Designing a nanobody against a Sel1 repeat family protein

The target is a Sel1 repeat family protein from Pseudomonadota.

Target sequence: MSLQRLLKQNLLLVGLLLSCAGCAHFGLDSRADVAAENCYAYRYGDKLRRINFAQAFDWCHRSANWGDANGQTILGELYYLGLGGEKNIALATKWYAKAAKQGHAHGQYMLYRVYVNSPNLEQRQQADYWLQQATGSGYKLAVQLSNQGS

Starting nanobody binder, numbered sequentially rather than by an antibody scheme: QVQLQESGGGLVMTGGSLRLSCAVSGRPSSRYFMAWFRQAPGKEREFVSGMQPYSSDTYSADSVKDRFTISRDKTKNTVYLQMNSLKPEDTAVYYCAALVGLYRPDYSDKEDYDYWGQGTQVTVSS

This is the structural model for those sequences.
């Protein structure tokens, strides 16, 4: 296969990606959408799928790597509780942080929860910031805690 | 932050149809449990229809389940309520709502929802 054919093929792929920029504005591509849907469905169940933590772990890992904030938050929970895999607080914290930085209200609250009890002083010092972010995002448990602490 | 804006309300005859729209701004509507509620004069806001994240499943109040259909257009980031076979009892202000928490909600409980639109009036005349 000639270099010119490879270059033309690559240019066509780049052109197609650029022409679909508006199509991806509010969503993920079809593979990312499938991973996000299965992550949610196997974690919480739906009419077609029962809760399955092993499947949730695999699908949520894919969804989280695609950048889906729901998937990152759910994967954080799966690590935090050891559901579908080994319990790992450090990895839970990492995934909660990724979701929280995207403005995910539930992820922001969970990052607060991990940080407030952390042995790491710098994380403890950040805990109030993430509680305030979750409160501003309207997460009900964060709002409740802010009202009690005022 | 998520902002919700309803449109498409109006006056319609008994037996007629309307489609309500809920424009979602800021974030993809597919990531939230989205719902329609309604409030008739002098009554509490009540659940009409809801949709799980990623359009897997829908839920509807018994009074509307065969007449109303919730749906989502990802391209426009808009949630719809198709209302068919309208009755005078369907007269209400209709509200769009979004739930941002990740847990299995009581989808019919208005207290579980975090964001609300300002509403659109639907009036069904005899």
């Amino acid at each position: 296969m000639s270099l010119q054919r490879l270059l033309k093929q690559n240019l066509l792929l780049v052109g197609l990606l650029l022409s679909c920029a508006g199509c991806a504005h509010f969503g993920l591509d079809s593979r990312a959408d499938v991973a996000a849907e299965n992550c949610y469905a196997y974690r919480y169940g739906d009419k077609l799928r029962r809760i399955n933590f092993a499947q949730a772990f695999d699908w949520c890992h894919r969804s989280a790597n695609w950048g889906d904030a729901n998937g990152q938050t759910i994967l954080g929970e799966l690590y935090y509780l050891g559901l579908g895999g080994e319990k790992n607080i450090a990895l839970a914290t990492k995934w909660y942080a990724k979701a929280a930085k995207q403005g995910h209200a539930h992820g922001q609250y969970m990052l607060y929860r991990v940080y407030v009890n952390s042995p790491n002083l710098e994380q403890r010092q950040q805990a109030d910031y993430w509680l305030q972010q979750a409160t501003g995002s309207g997460y009900k448990l964060a709002v409740q805690l802010s009202n009690q602490g005022s | 932050q998520v902002q919700l804006q309803e449109s498409g309300g109006g006056l319609v005859m008994t037996g007629g149809s309307l489609r309500l729209s809920c424009a979602v701004s800021g974030r993809p509507s597919s990531r939230y449990f989205m719902a329609w509620f309604r409030q008739a004069p002098g009554k509490e806001r009540e659940f009409v229809s809801g949709m799980q994240p990623y359009s897997s499943d829908t839920y509807s109040a018994d009074s509307v389940k065969d007449r109303f259909t919730i749906s989502r257009d990802k391209t426009k980031n808009t949630v719809y309520l198709q209302m068919n076979s309208l009755k005078p009892e369907d007269t209400a202000v209709y509200y769009c709502a979004a739930l941002v928490g990740l847990y299995r909600p009581d989808y019919s409980d208005k207290e579980d929802y975090d964001y609300w639109g300002q509403g659109t009036q639907v009036t069904v005349s005899s």

All structures and effects on binding here are computed, so they are presumably reasonable guesses rather than measurements.

1. Problem: Binder Ser56, in CDR2, hydrogen-bonds to target Glu37. How does changing serine 56 to tyrosine affect the predicted favourability of binding? Solution: It goes down, and the starting design remains the baseline. The variant cannot be placed reliably, perhaps because the ring is too bulky for this polar spot.

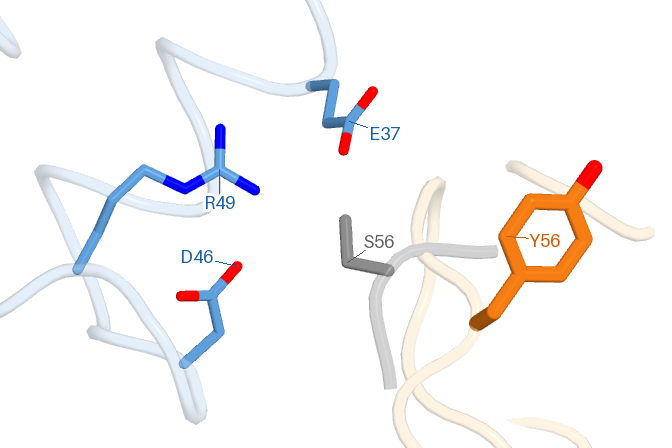
Serine 56 to tyrosine, with the old side chain gray, the new one orange, and target Glu37, Asp46 and Arg49 blue. Here and below, any dashes link polar atoms that lie close in one sampled model; the description keeps to bonds found in a majority of the models.

2. Problem: Binder Leu102, in CDR3, nestles among target Tyr40, Tyr44, Asn70, Thr73, His104 and His106, its backbone hydrogen-bonding to Tyr44 and His106. Is changing leucine 102 to isoleucine predicted to make the binder stickier? Solution: No, it is predicted to be less sticky, so leucine stays. Isoleucine reaches target Ile74 but loses Tyr40 and Tyr44. Branching nearer the backbone probably suits this pocket less well.

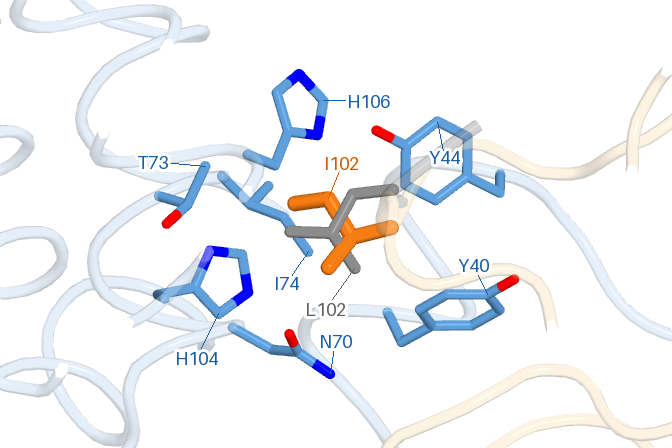
Leucine 102 to isoleucine, with target Tyr40, Tyr44, Ile74 and His106.

3. Problem: Binder Arg27, in CDR1, hydrogen-bonds to the backbone of target Gln102 and rests against Gly103. Does changing arginine 27 to glutamine weaken or strengthen predicted binding? Solution: Neither; it is steady, and the baseline stands. Glutamine makes no lasting contact, suggesting that arginine's contacts bring little net benefit.

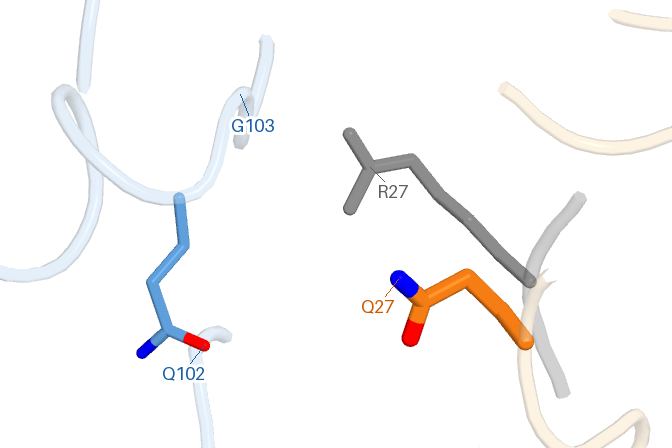
Arginine 27 to glutamine, with target Gln102 and Gly103.

4. Problem: Binder Arg104, in CDR3, hydrogen-bonds to the backbone of target Tyr44. Does changing arginine 104 to glycine sacrifice predicted binding strength? Solution: Yes, so arginine stays. No dependable bound arrangement emerges. Glycine removes the bonding side chain and may also loosen the loop carrying binder Leu102.

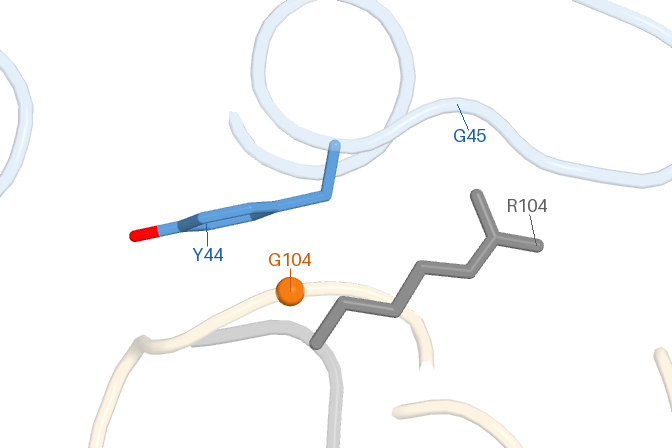
Arginine 104 to glycine, with target Tyr44 and Gly45.

5. Problem: Binder Arg31, in CDR1, forms a salt bridge with target Asp68, and its backbone hydrogen-bonds to Asn70. Does changing arginine 31 to lysine leave predicted affinity intact? Solution: Yes, though the baseline keeps arginine. Lysine reproduces these interactions, so either positive side chain appears to serve.

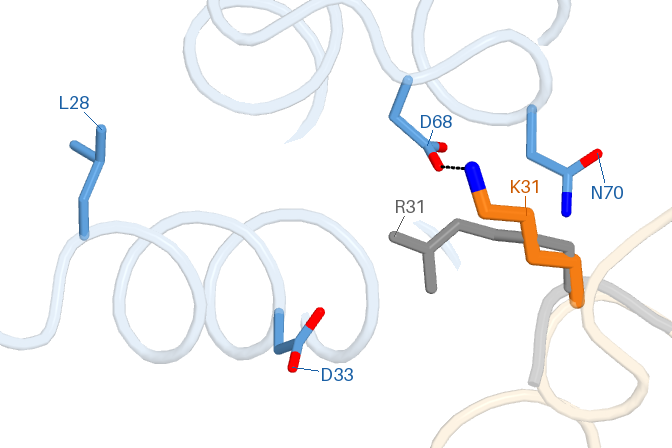
Arginine 31 to lysine, with target Asp68 and Asn70.

6. Problem: Binder Asp57, in CDR2, lies against target Lys47 and hydrogen-bonds to its backbone, close to the like-charged Asp46. Is the aspartate 57 to threonine variant predicted to bind more strongly or weakly than the baseline? Solution: Neither; it is about on par and is not adopted. Threonine still touches Lys47 but lacks the hydrogen bond. Binder Gln52 gains packing and a hydrogen bond with target Asp46, while binder Tyr54 leaves target Tyr40. Relief of charge repulsion may roughly offset the losses.

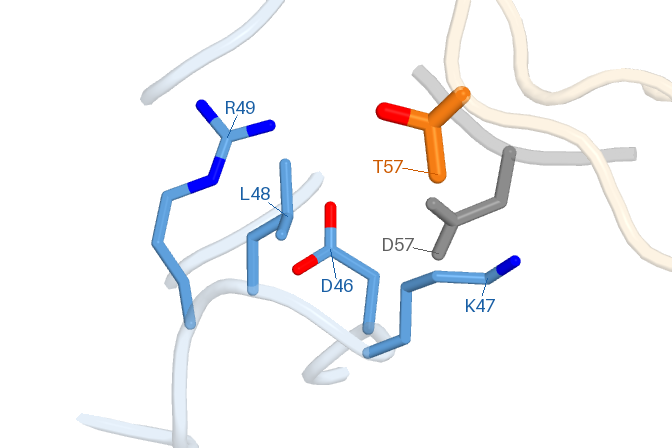
Aspartate 57 to threonine, with target Asp46 and Lys47.

7. Problem: Binder Pro28, in CDR1, has no persistent target contact. How does changing proline 28 to arginine affect the computed favourability of binding? Solution: It is essentially unaffected, and proline stays. Arginine only grazes target Asp33, probably too lightly for the opposite charges to matter.

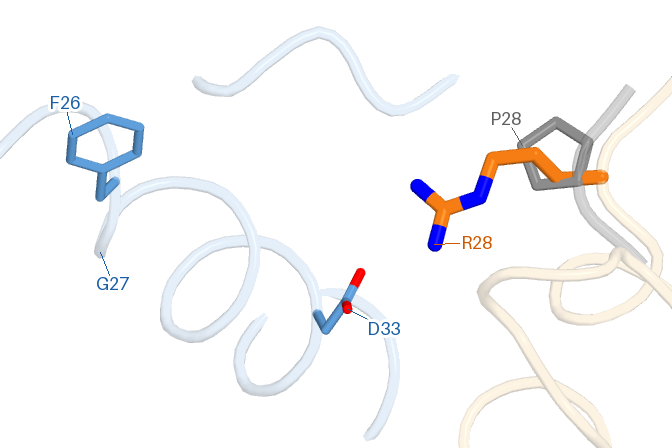
Proline 28 to arginine, with target Phe26, Gly27 and Asp33.

8. Problem: Binder Leu99, in CDR3, does not consistently touch the target. Is changing leucine 99 to aspartate expected to make the binder stickier? Solution: No, it is expected to be less sticky, and the baseline holds. The binder's placement becomes uncertain. Contacts do not explain this, though a charge replacing a hydrophobic residue could unsettle the loop's base.

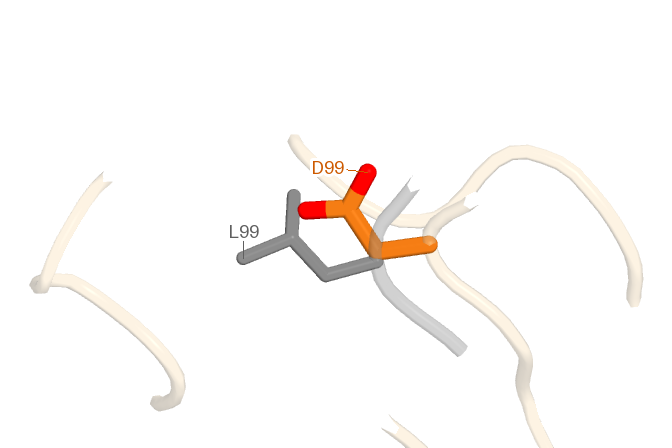
Leucine 99 to aspartate, with no target residue near enough to draw.

9. Problem: Binder Asp57 still sits near target Asp46, touching Lys47 and bonding to its backbone. Does changing aspartate 57 to proline weaken or strengthen modelled binding? Solution: It strengthens it, and Pro57 enters the baseline. Proline fits against target Asp46 and Lys47. Binder Gln52 again engages Asp46, and binder Tyr54 leaves target Tyr40. Threonine also removes the charge and brings these shifts, so proline's advantage probably lies in its added packing or rigid backbone.

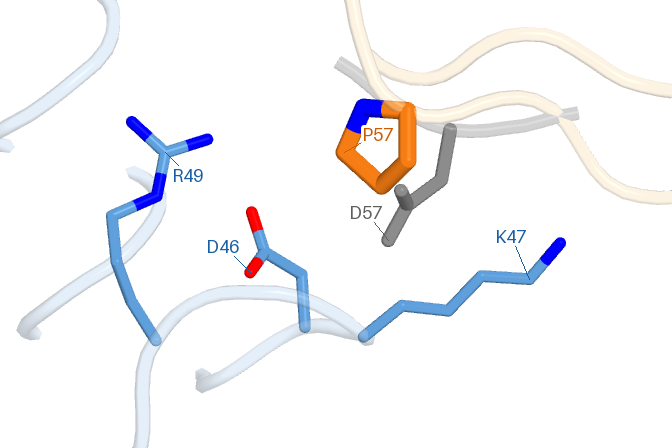
Aspartate 57 to proline, with target Asp46, Lys47 and Arg49.

10. Problem: Binder Leu102 fills the pocket around target Tyr40, Tyr44 and His104, now touching Ile74 too. Does changing leucine 102 to aspartate sacrifice predicted binding strength? Solution: Yes, a great deal, so leucine stays. No trustworthy complex emerges, probably because burying a charge among these rings and hydrophobic surfaces is costly.

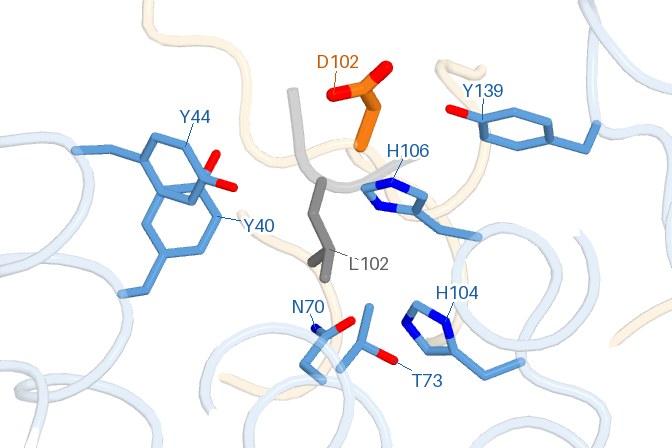
Leucine 102 to aspartate, with target Tyr40, Tyr44, His104 and Tyr139.

11. Problem: Binder Arg27 hydrogen-bonds to the backbone of target Gln102. Does changing arginine 27 to asparagine leave predicted affinity intact? Solution: No, predicted affinity actually increases, and Asn27 is carried forward. Asparagine merely brushes target Gln102 and Gly103, so the contacts do not explain why it helps when glutamine does not.

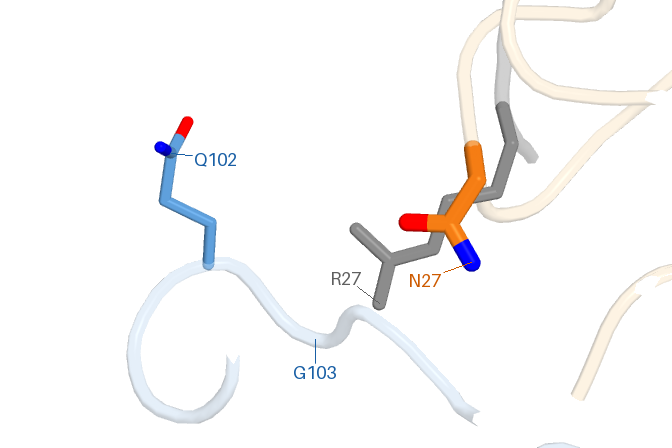
Arginine 27 to asparagine, with target Gln102 and Gly103.

12. Problem: Binder Tyr103, in CDR3, lightly touches target Tyr40, Tyr44 and Lys140. Is the tyrosine 103 to arginine variant predicted to be a stronger or weaker binder than the baseline? Solution: Far stronger in the prediction, and it becomes the baseline. Arg103's backbone hydrogen-bonds to target Tyr40, and binder Asn27 now bonds to the backbones of target Gln102 and Gly103. Binder Arg31, Arg104 and Glu111 lose interactions with target His104, Gly45 and Lys140, respectively. Since Arg103 bonds through its backbone, the gain may reflect better seating of the loops rather than charge pairing.

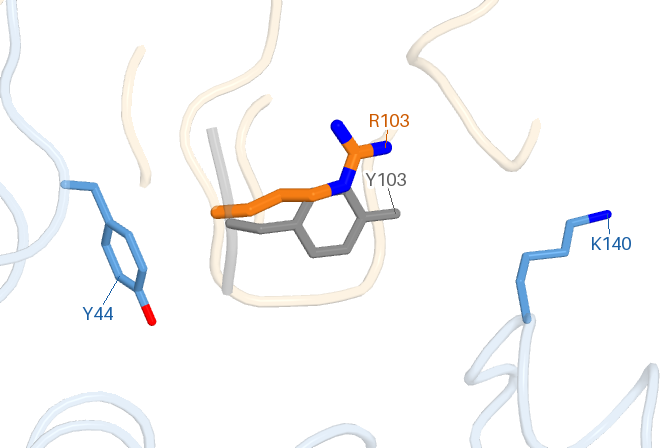
Tyrosine 103 to arginine, with target Tyr44 and Lys140.

13. Problem: Binder Leu102 occupies its pocket with backbone hydrogen bonds to target Tyr44 and His106. How does changing leucine 102 to phenylalanine affect the predicted favourability of binding? Solution: It falls sharply, and leucine stays. Phenylalanine still contacts the pocket walls, but those hydrogen bonds vanish, as does the bond from binder Arg103 to target Tyr40. The larger ring probably props the loop out of position.

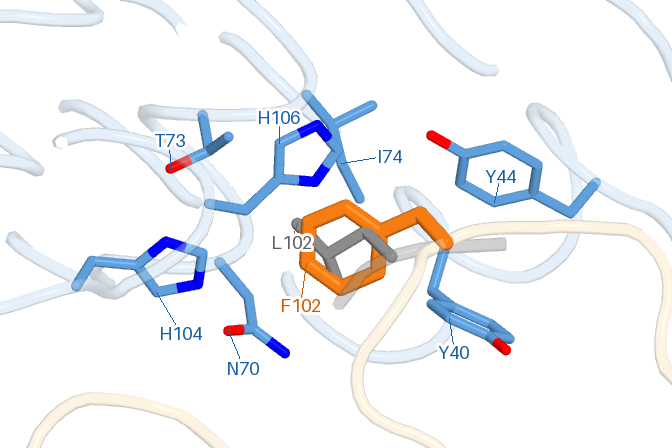
Leucine 102 to phenylalanine, with target Tyr40, Tyr44 and His106.

14. Problem: Binder Ser30, in CDR1, skims target Asn70, Gly103, His104 and Ala105. Is changing serine 30 to tyrosine expected to make the binder stickier? Solution: No, little change is expected, and serine stays. Tyrosine grazes target Asp68 and Asn70. Binder Arg31 gains packing against Asn70, while binder Asn27 loses its hold on target Gln102 and Gly103, plausibly an even trade.

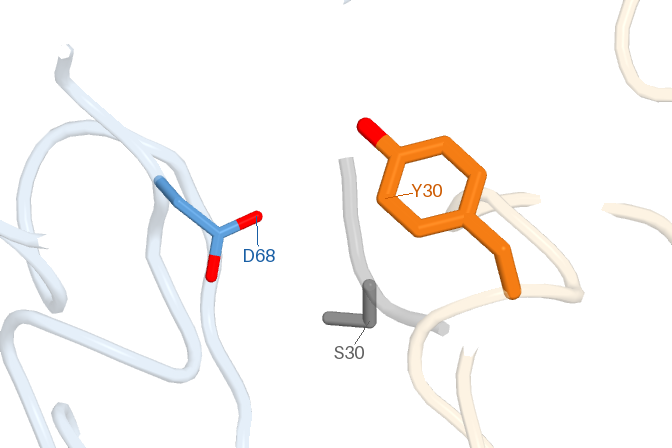
Serine 30 to tyrosine near target Asp68, with the old binder overlaid on the new pose.

15. Problem: Binder Pro57 rests against target Asp46, Lys47 and Leu48. Does changing proline 57 to histidine weaken or strengthen computed binding? Solution: It weakens it greatly, so proline stays. Histidine retains only Leu48, and binder Gln52 loses target Asp46, although binder Tyr54 regains target Tyr40. A bulkier, less constrained residue seems to match this target loop poorly.

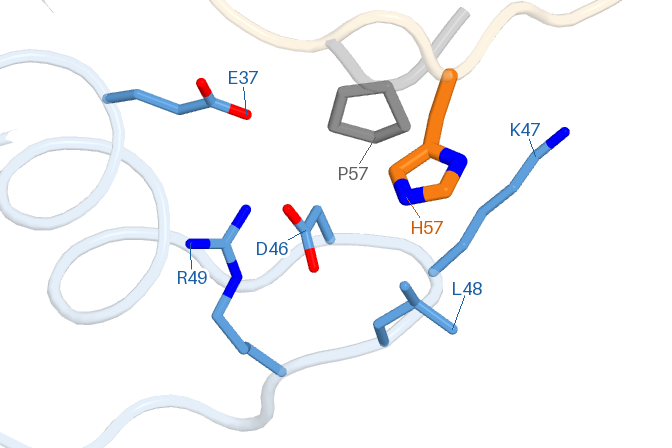
Proline 57 to histidine, with target Asp46, Lys47 and Leu48.

16. Problem: Binder Leu102 is surrounded by target Tyr40, Tyr44, Asn70, Thr73, Ile74 and His104. Does changing leucine 102 to arginine sacrifice modelled binding strength? Solution: Yes, severely, and the baseline stands. The binder finds no convincing position, probably because arginine is too long and too charged for the pocket.

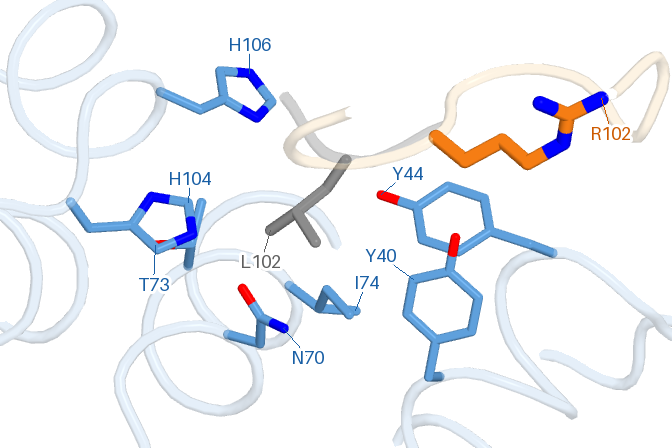
Leucine 102 to arginine, with target Tyr40, Tyr44, Thr73 and Ile74.

17. Problem: Binder Leu102 combines that packing with backbone bonds to target Tyr44 and His106. Does changing leucine 102 to glycine leave predicted affinity intact? Solution: No, predicted affinity drops steeply, so leucine stays. Glycine keeps only the bond to Tyr44. Binder Val100 and Gly101 pick up contacts with target His104, and Val100 with Tyr139, but these apparently cannot replace leucine's side chain.

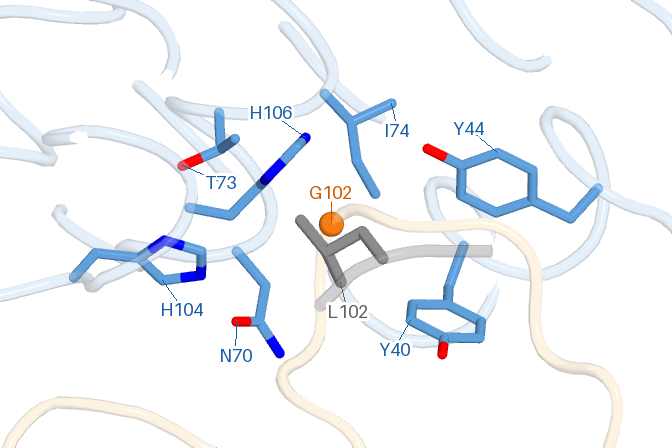
Leucine 102 to glycine, with target Tyr44, His104 and His106.

18. Problem: Binder Asp114, in CDR3, lies against target Lys140 and hydrogen-bonds to it through its own backbone. Is the aspartate 114 to tyrosine variant predicted to bind more strongly or weakly than the baseline? Solution: Far more weakly in the prediction, so aspartate stays. Tyrosine instead meets target Ser137 and Gly138. Binder Asp112 gains a salt bridge to Lys140, but binder Gln1 and Asn27 lose their hydrogen bonds to the target's backbone. The ring may shift how the whole binder sits.

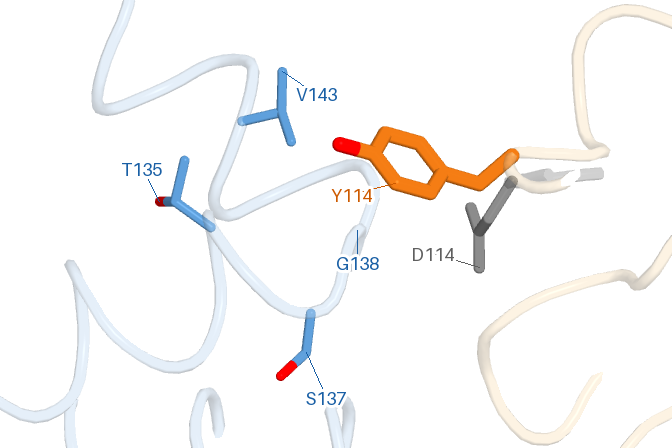
Aspartate 114 to tyrosine near target Ser137, Gly138 and Val143, with the old binder overlaid on the new pose.

The best design carries three substitutions: aspartate 57 to proline, arginine 27 to asparagine and tyrosine 103 to arginine. It is predicted to bind far better than the starting design, with a confidently modelled interface.

Final sequence: QVQLQESGGGLVMTGGSLRLSCAVSGNPSSRYFMAWFRQAPGKEREFVSGMQPYSSPTYSADSVKDRFTISRDKTKNTVYLQMNSLKPEDTAVYYCAALVGLRRPDYSDKEDYDYWGQGTQVTVSS

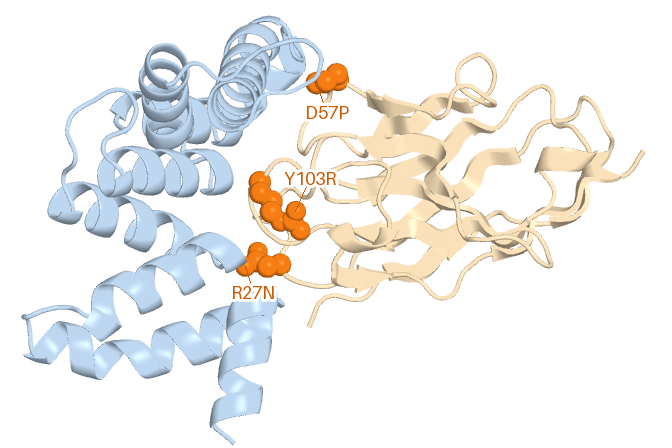
The final complex, with the target pale blue, the binder pale orange and the substituted side chains as orange spheres.

What does this target want from a binder? The predictions favor leucine at binder position 102, filling the pocket formed by target Tyr40, Tyr44, Asn70, Thr73, Ile74 and His104 while its backbone bonds to Tyr44 and His106. Beside it, they favor arginine at binder positions 103 and 104.

In CDR2, they favor a compact, uncharged Pro57 against target Asp46, Lys47 and Leu48, and a small, polar Ser56 at target Glu37. Binder Gln52 and Tyr54 add hydrogen bonds and packing, though neither is tested by substitution. Elsewhere, the predictions favor binder Asn27 beside target Gln102 and Gly103, and binder Asp114 against target Lys140. Binder positions 28, 30 and 31 tolerate the substitutions tried, without gain.

The predictions disfavor a charged, larger, smaller or differently branched residue at binder position 102, along with bulky rings at 56, 57 or 114, glycine at 104 and aspartate at 99.